# Fitting a nanobody to a charged, partly greasy face of pyruvate kinase

A surface that mixes charged and nonpolar groups poses a chemical problem: a binder must cover the greasy side chains without stranding the nearby charges away from water. This site, on a pyruvate kinase sequence from Eubacteriales, combined a helix bearing leucine and methionines with strands rich in acidic residues.

Target sequence: MTGIIDRFEGEFCVVEMENGSMRDVRILDIPAGSKEGDVLIFKDNKIFLNKAETEKRKREIEELMKDMFQ

Starting nanobody (VHH): QVQLVESGGGVVQTGDSLMLSCTVSGHDSYSYPMGWFRQTPRKQREFVAAIRAALDIEIYGNSVKGRFTVSRDNAKNMVYLRMNSLKPEDTAVYFCAVLEIRFPNIDREDLQFYWGQGTQVTVSS

Modelled complex:
């Protein structure tokens, strides 16, 4: 299951899950150096950074913004 | 339901600075692309500035580059527009706008802006 980091609040980050729910995740449980907009994979009670999807999504958002904000 | 409220408008003089604020509420996500547009009675709505801060994306309209700065406070779910070196031509109603994007979907053809009611900025000679 995947999600995207929405924001950080104290010792937790808030993750928007692909099913539409918002999940509080301990910062200690996410990969070191994770930031807002990073895509996470939740598998086998572990959390991994999906670097490829993170970069792909960043490029897609930038292109969308250039097209919509004109 | 997403709601946007602009504030900070007013009457200022040529050369002055002003900061607009926009508060976003009614949604559990703070990670929307956000921006500013402006409208005068005689012209089509004009793009001013947009931001997605966590992705280091800031976009400016040509008429405001170098004078205006967009910024975001994620903790308060707010976006700001700092307007420096104001001119009479900047007189307009300024609207905050959001593109609501839900993870994982980025389908451009189904997206639209959500708008605030606007705040008036008037720049005197």
């Amino acid at each position: 299951m995947t999600g995207i980091i929405d924001r950080f609040e104290g010792e937790f980050c808030v993750v928007e899950m692909e099913n539409g729910s918002m999940r509080d995740v301990r910062i200690l449980d996410i990969p070191a150096g994770s930031k807002e907009g990073d895509v996470l994979i939740f598998k086998d009670n572990k959390i991994f950074l999906n670097k490829a999807e993170t970069e792909k999504r960043k490029r897609e958002i930038e292109e969308l913004m250039k097209d919509m904000f004109q | 339901q997403v709601q946007l409220v602009e504030s900070g408008g007013g009457v200022v003089q040529t050369g002055d600075s002003l900061m607009l604020s926009c508060t976003v509420s009614g949604h559990d996500s703070y990670s929307y692309p956000m921006g500013w547009f402006r409208q005068t009675p005689r012209k089509q709505r004009e793009f001013v500035a947009a931001i997605r801060a966590a992705l280091d994306i800031e976009i400016y309209g040509n008429s405001v580059k170098g004078r205006f700065t967009v910024s975001r406070d994620n903790a308060k779910n707010m976006v700001y527009l700092r307007m420096n070196s104001l001119k009479p031509e900047d007189t307009a109603v300024y609207f905050c706008a959001v593109l609501e994007i839900r993870f994982p979907n980025i389908d451009r053809e189904d997206l639209q802006f959500y708008w605030g009611q606007g705040t008036q900025v008037t720049v005197s000679s």

All structures and binding effects here were model predictions, and experiments might show something different. Numbering runs sequentially along each chain, not by an antibody convention. Each mutant was compared with the template, the best design up to that point. Replacements always refer to the binder, and the residues they touch belong to the target.

## The helix and its neighbouring strands

The first mutant was L55E/L99E/I106L. In CDR2, L55 lay against target K58 and I61; in CDR3, L99 touched L64, M68 and F69, and I106 touched R57 and E60. It ranked far lower, and no reliable binding pose emerged. Putting carboxylates against nonpolar helix residues was probably costly, although no replacement was tested alone.

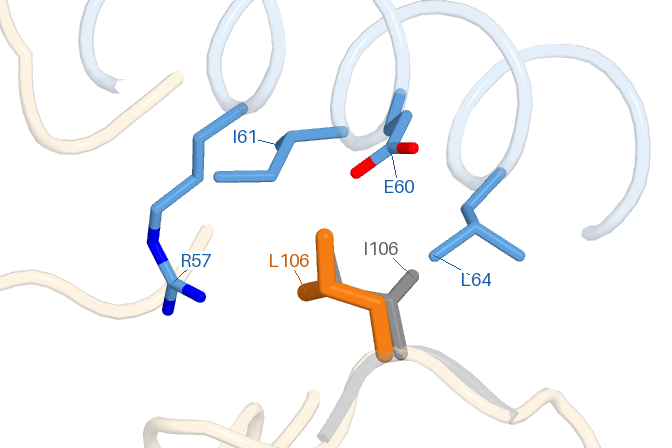
I106L beside target R57, E60, I61 and L64, with the old side chain gray, the new one orange and target residues blue. Only one of the repeated predictions is pictured each time, with dashes for its possible hydrogen bonds; a bond that most other predictions lack is treated as absent in the text.

R102W replaced a CDR3 arginine that formed a salt bridge with target E16. The predicted loss was large, and the complex could not be modelled with confidence. Either losing the charge pair or accommodating a bulky indole may have unsettled the loop.

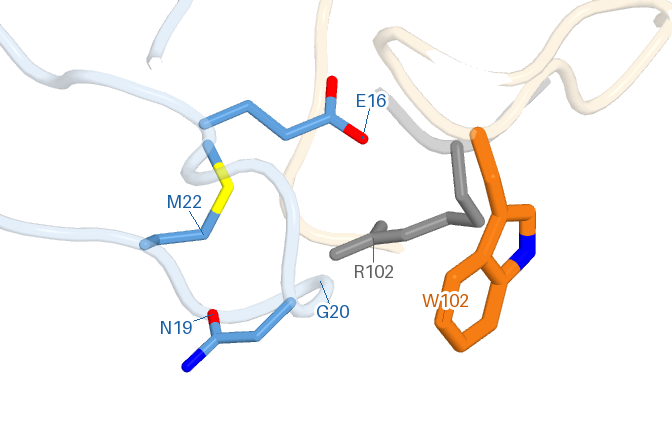
R102W near target E16, N19, G20 and M22.

L111I/F113W altered CDR3 residues resting on target L64 and on M68 and F69, respectively. The ranking was essentially unchanged, so the template stayed. Both new side chains kept those partners, suggesting some tolerance for different hydrophobic shapes.

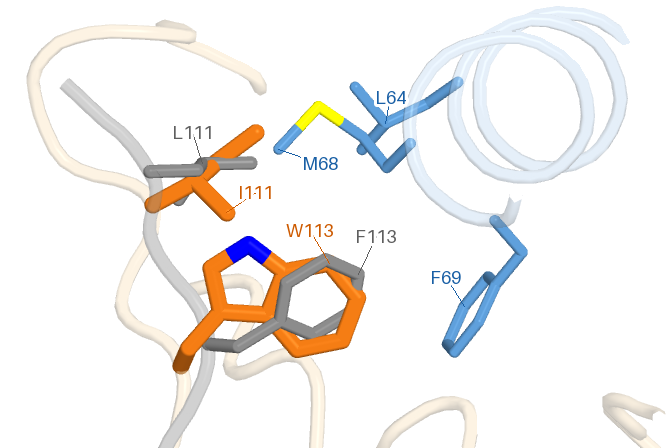
F113W and L111I with target L64, M68 and F69.

S31N/R52S/L99R changed a CDR1 serine hydrogen-bonded to target D6, a CDR2 arginine lying on M65, and the leucine over L64, M68 and F69. This was a far poorer predicted binder, without a trustworthy pose. As with L99E, a charge on the nonpolar patch was a plausible cause, though again not isolated.

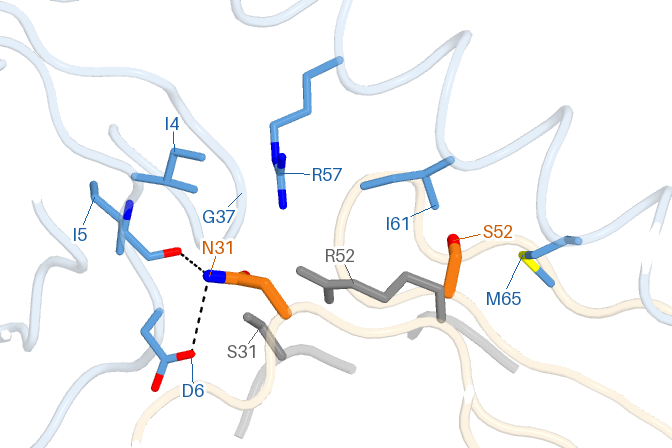
S31N and R52S among target I4, I5, D6, G37, R57, I61 and M65.

I106L/F113W revisited the isoleucine beside target R57 and E60 and the phenylalanine on M68 and F69. It ranked higher and became the template. L106 additionally reached I61, while W113 kept the old partners. Leucine's different branching may have suited the helix, but the gain belonged to the pair.

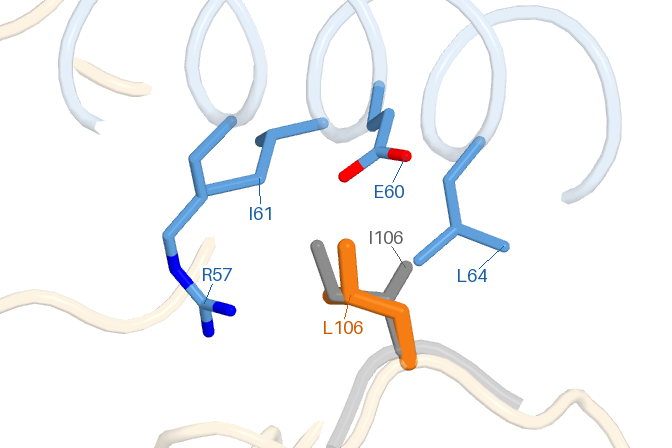
I106L with target R57, E60, I61 and L64.

## CDR2 between helix and strand

R52N shortened the side chain lying on target M65. The mutant was predicted to bind more tightly and was carried forward. N52 still touched M65, so the contacts did not explain the gain; a small neutral amide may be easier to bury there than a long cation.

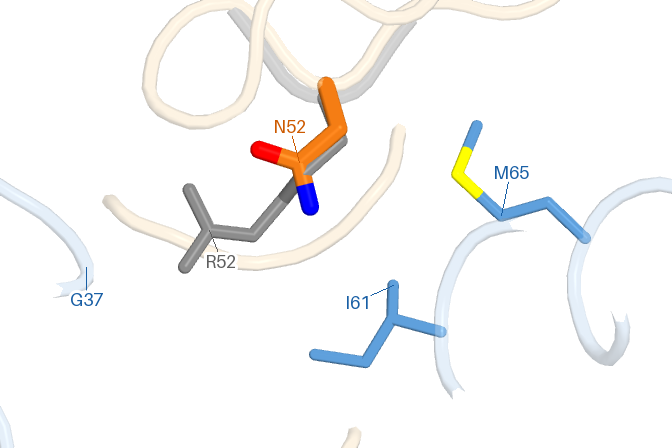
R52N near target G37, I61 and M65.

In A54M/L55Y/I101V, the alanine had touched target E36, the leucine had met K58 and I61 with a backbone hydrogen bond to K58, and the isoleucine had only grazed E16, R57 and L64. A predicted gain made this the new template. M54 spread across D6, E36 and G37. Y55 lay against G37, R57, K58 and I61 and hydrogen-bonded to the G37 backbone, while V101 stayed peripheral. Bridging helix and strand plausibly outweighed the loss of binder S31's side-chain bond to D6, though individual contributions were unresolved.

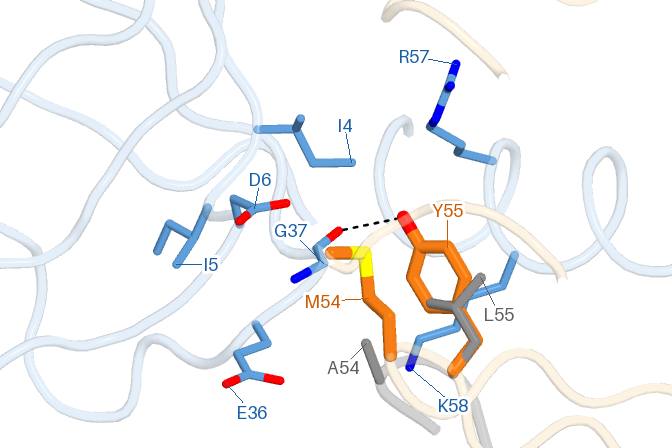
L55Y and A54M among target I4, I5, D6, E36, G37, R57 and K58.

## CDR1 and CDR3 along the strands

M34S/P104F/D107T changed a methionine that skimmed target F69, a proline that touched E18 and made a backbone hydrogen bond to R57, and an aspartate with no lasting partner. The mutant ranked lower. F104 spread over T2, G3, I4, M17 and E18, while S34 and T107 added nothing. Loop shape or the nanobody's own packing may have suffered.

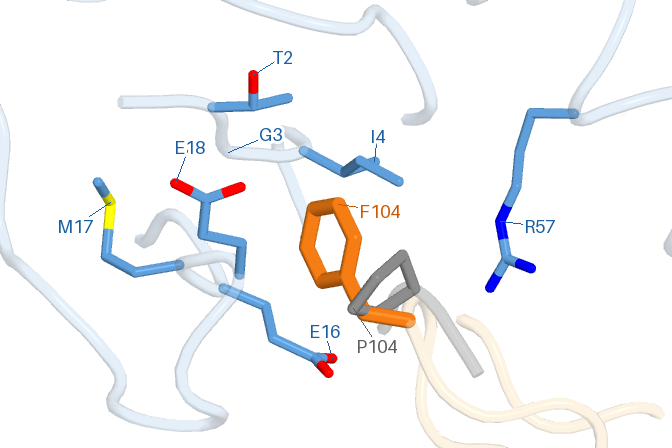
P104F with target T2, G3, I4, E16, M17, E18 and R57.

S31R/R108K replaced a serine whose backbone bonded to target D6 and an arginine that paired with D67 while covering L64 and M68. Predicted binding weakened. R31 formed salt bridges with D6 and E16 but approached the positive R57; K108 kept D67 and M68 but left L64. Repulsion and reduced coverage may have outweighed the new charge pairs.

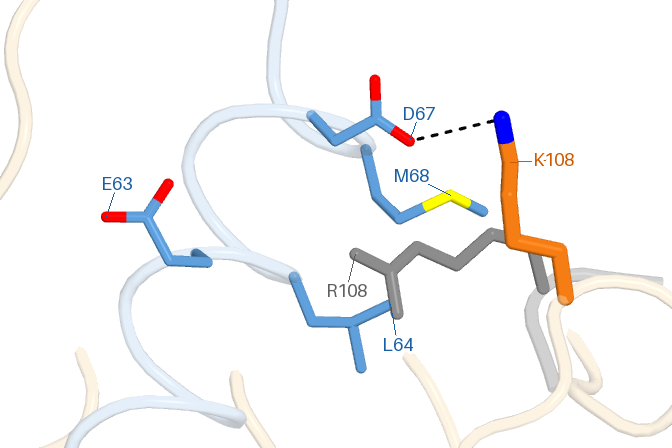
R108K beside target E63, L64, D67 and M68.

P104F was then tested alone, removing the proline next to target E18 and R57. It was a poorer predicted binder. The ring touched a broad stretch, including T2, I4 and M17, but binder Y30 and S31 lost their backbone bonds to D6. Proline's rigidity probably mattered more than added surface.

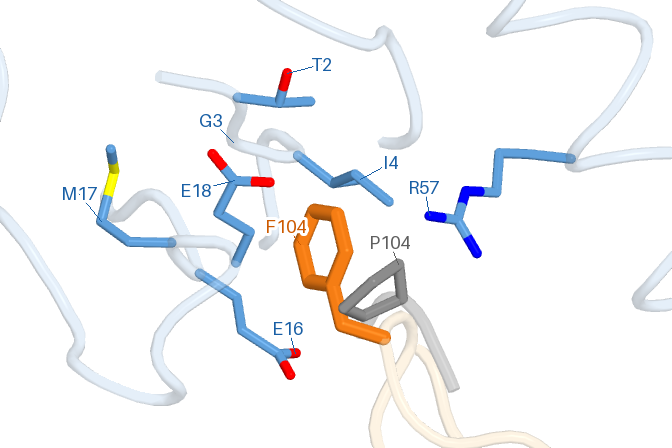
P104F against target T2, G3, I4, E16, M17, E18 and R57.

D28P/Y30R/L106W involved an aspartate touching target M22 and bonded through its backbone to R7, a tyrosine lying on R7 and similarly bonded to D6, and the leucine beside R57 and E60. The result was a predicted loss. P28 disengaged, R30 paired with E36 but sat near the like-charged R7, and W106 shifted toward I61 and L64. Disturbing CDR1's hold on the strand was one likely cost.

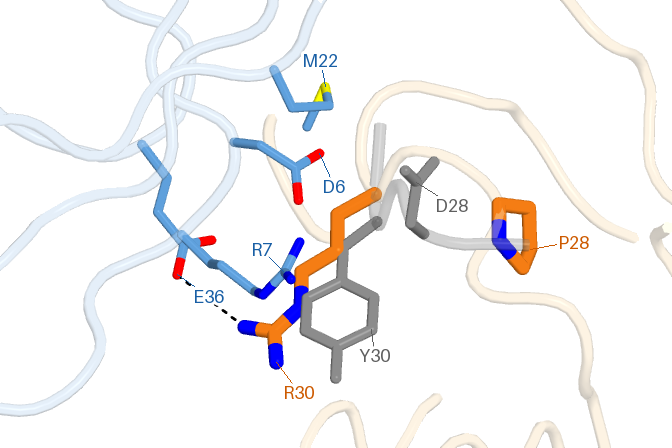
Y30R and D28P with target D6, R7, M22 and E36.

P104F/D110S combined replacement of the proline at target E18 and R57 with that of an aspartate lacking a stable partner. It ranked lower. S110 found no partner either, and F104 again covered the strands while binder S31 lost its bond to D6, consistent with a preference for proline.

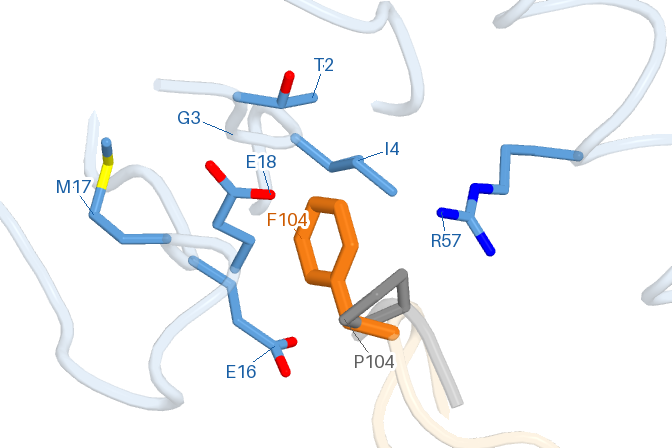
P104F beside target T2, G3, I4, E16, M17, E18 and R57.

F103L/L111A trimmed two side chains. F103 had covered target G3, I4, E16, E18, V39 and R57, with a backbone bond to E16, and L111 had touched L64. Predicted binding was about level, and the template was retained. L103 kept I4 and bonded through its backbone to R57, while A111 lost contact. Binder V101 and P104 moved onto L64 and I4, respectively, perhaps compensating.

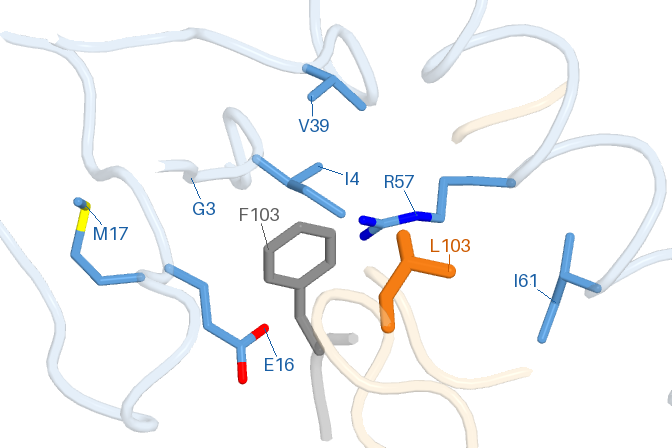
F103L among target G3, I4, E16, M17, V39, R57 and I61.

## The helix end and the flanking loops

A50V enlarged a CDR2 residue touching target F69. The mutant was predicted to bind more weakly. V50 reached M65 as well, but binder Y55 lost contact with R57, suggesting that the branched side chain crowded an already filled space.

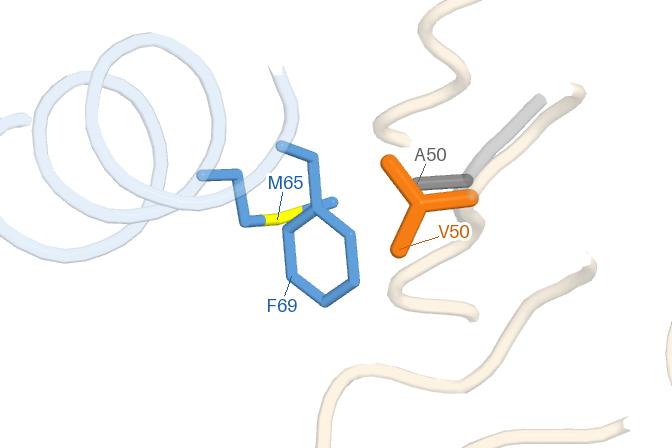
A50V with target M65 and F69.

Y55R/L99V/F103G altered the tyrosine linking target G37 to the helix, the leucine over L64, M68 and F69, and the phenylalanine across the strands. It ranked far lower, with no dependable pose. Nonpolar surface was stripped from several places at once, and an arginine near target R57 and K58 may have added repulsion.

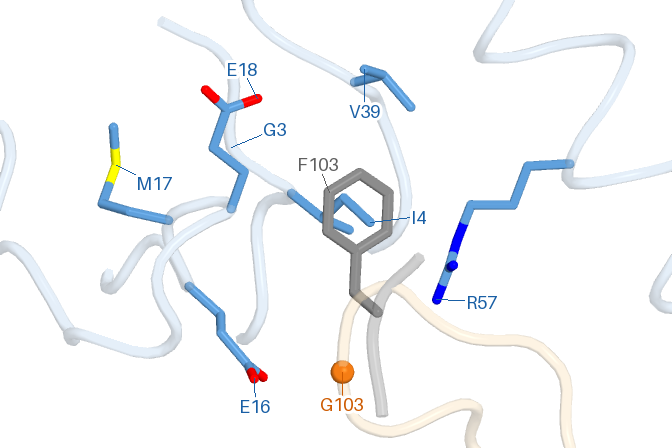
F103G with target G3, I4, E16, M17, E18, V39 and R57.

S31E/L106F/R108K changed the serine at target D6, the leucine at R57 and E60, and the arginine at L64, D67 and M68. A predicted loss followed. E31 paired with R57 but lay near the acidic E16, F106 added I61 and L64, and K108 kept only its D67 salt bridge. Either charge at binder position 31 thus met a like charge, although both mutants also carried R108K, leaving the cause uncertain.

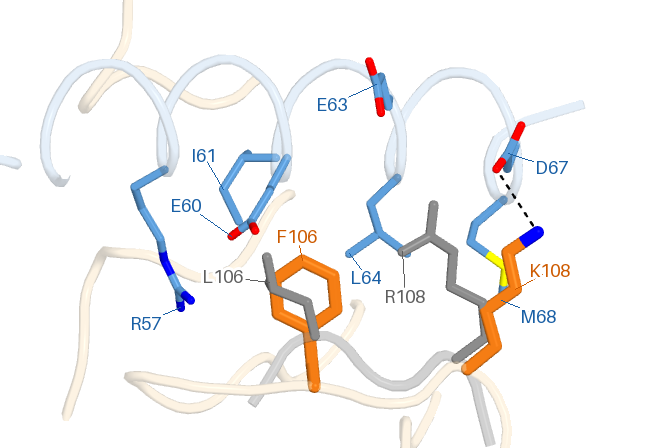
L106F and R108K along target R57, E60, I61, E63, L64, D67 and M68.

G35F added a ring where glycine had scarcely reached target F69. This made a poorer predicted binder. F35 touched M65 and M68, but binder P33 lost F69, and D28 and S31 lost backbone bonds to the strand. The extra bulk probably displaced CDR1.

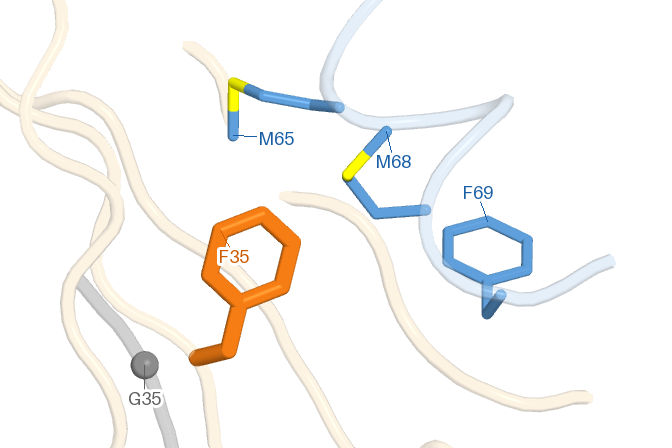
G35F near target M65, M68 and F69.

S29R/R102Y/F103P replaced a serine hydrogen-bonded to target D6, an arginine that by now only brushed E16, and the strand-covering phenylalanine. The mutant ranked lower. R29 exchanged D6 for a salt bridge with E16 and a bond to the G20 backbone, Y102 touched G20, and P103 touched only E16. Proline cannot donate a backbone hydrogen bond, which, with the lost coverage, may have contributed.

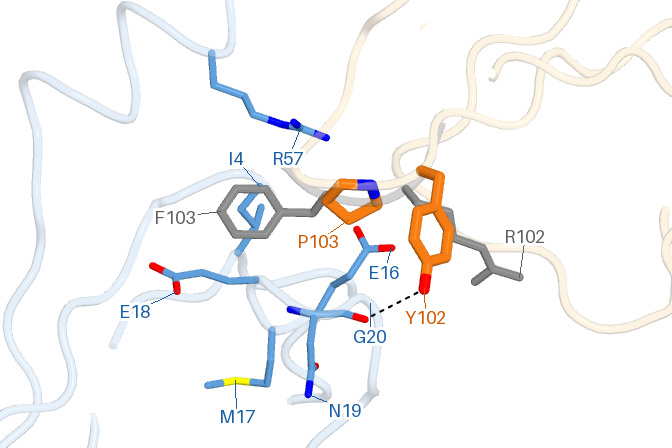
F103P and R102Y with target I4, E16, M17, E18, N19, G20 and R57.

F103Y/P104I changed the phenylalanine over target I4 and V39 and the proline beside E18 and R57. Binding was predicted to be weaker. Y103 retained only the backbone bond to E16, and I104 hardly reached R57. The added hydroxyl or the missing proline may have unseated the loop tip.

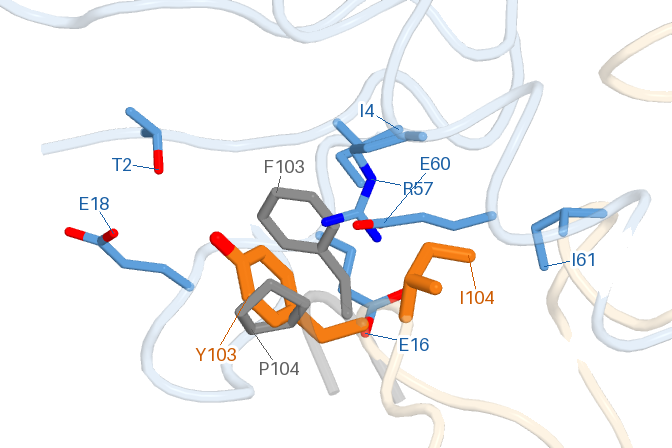
F103Y and P104I near target T2, I4, E16, E18, R57, E60 and I61.

## The whole interface

The best design carried R52N/A54M/L55Y/I101V/I106L/F113W. It ranked far higher than the starting nanobody, and its interface was modelled with confidence.

Final sequence: QVQLVESGGGVVQTGDSLMLSCTVSGHDSYSYPMGWFRQTPRKQREFVAAINAMYDIEIYGNSVKGRFTVSRDNAKNMVYLRMNSLKPEDTAVYFCAVLEVRFPNLDREDLQWYWGQGTQVTVSS

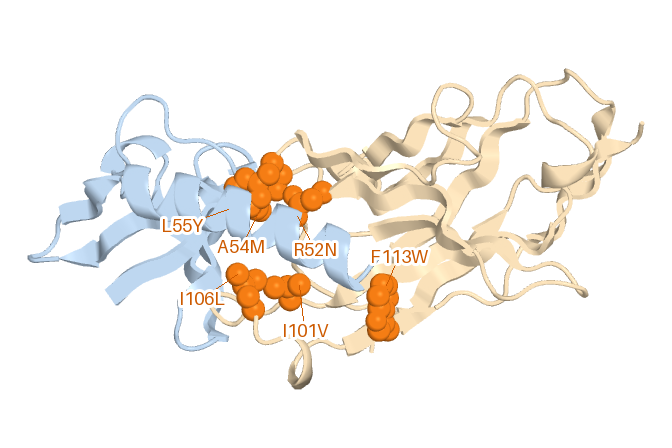
The final complex, with the target pale blue, the binder pale orange and side chains that differ from the start as orange spheres.

The predictions favored nonpolar coverage of target L64, M65, M68 and F69 by binder residues including P33, F37, F47, L99 and W113, with positions 35 and 50 kept small. Along the helix, they favored neutral N52, leucine at 106, and R108, which both covered nonpolar surface and paired with target D67. Binder M54 and Y55 suited the junction between the helix and target G37.

On the strands, the favored binder kept CDR1's hydrogen bonds to target D6 and R7, a hydrophobic residue at 103 (phenylalanine, or perhaps leucine) and proline at 104. Tryptophan at 102 was disfavored, as were combinations that put a charge at 31, 55 or 99. Extra contacts were a poor guide when they came at the expense of existing backbone hydrogen bonds.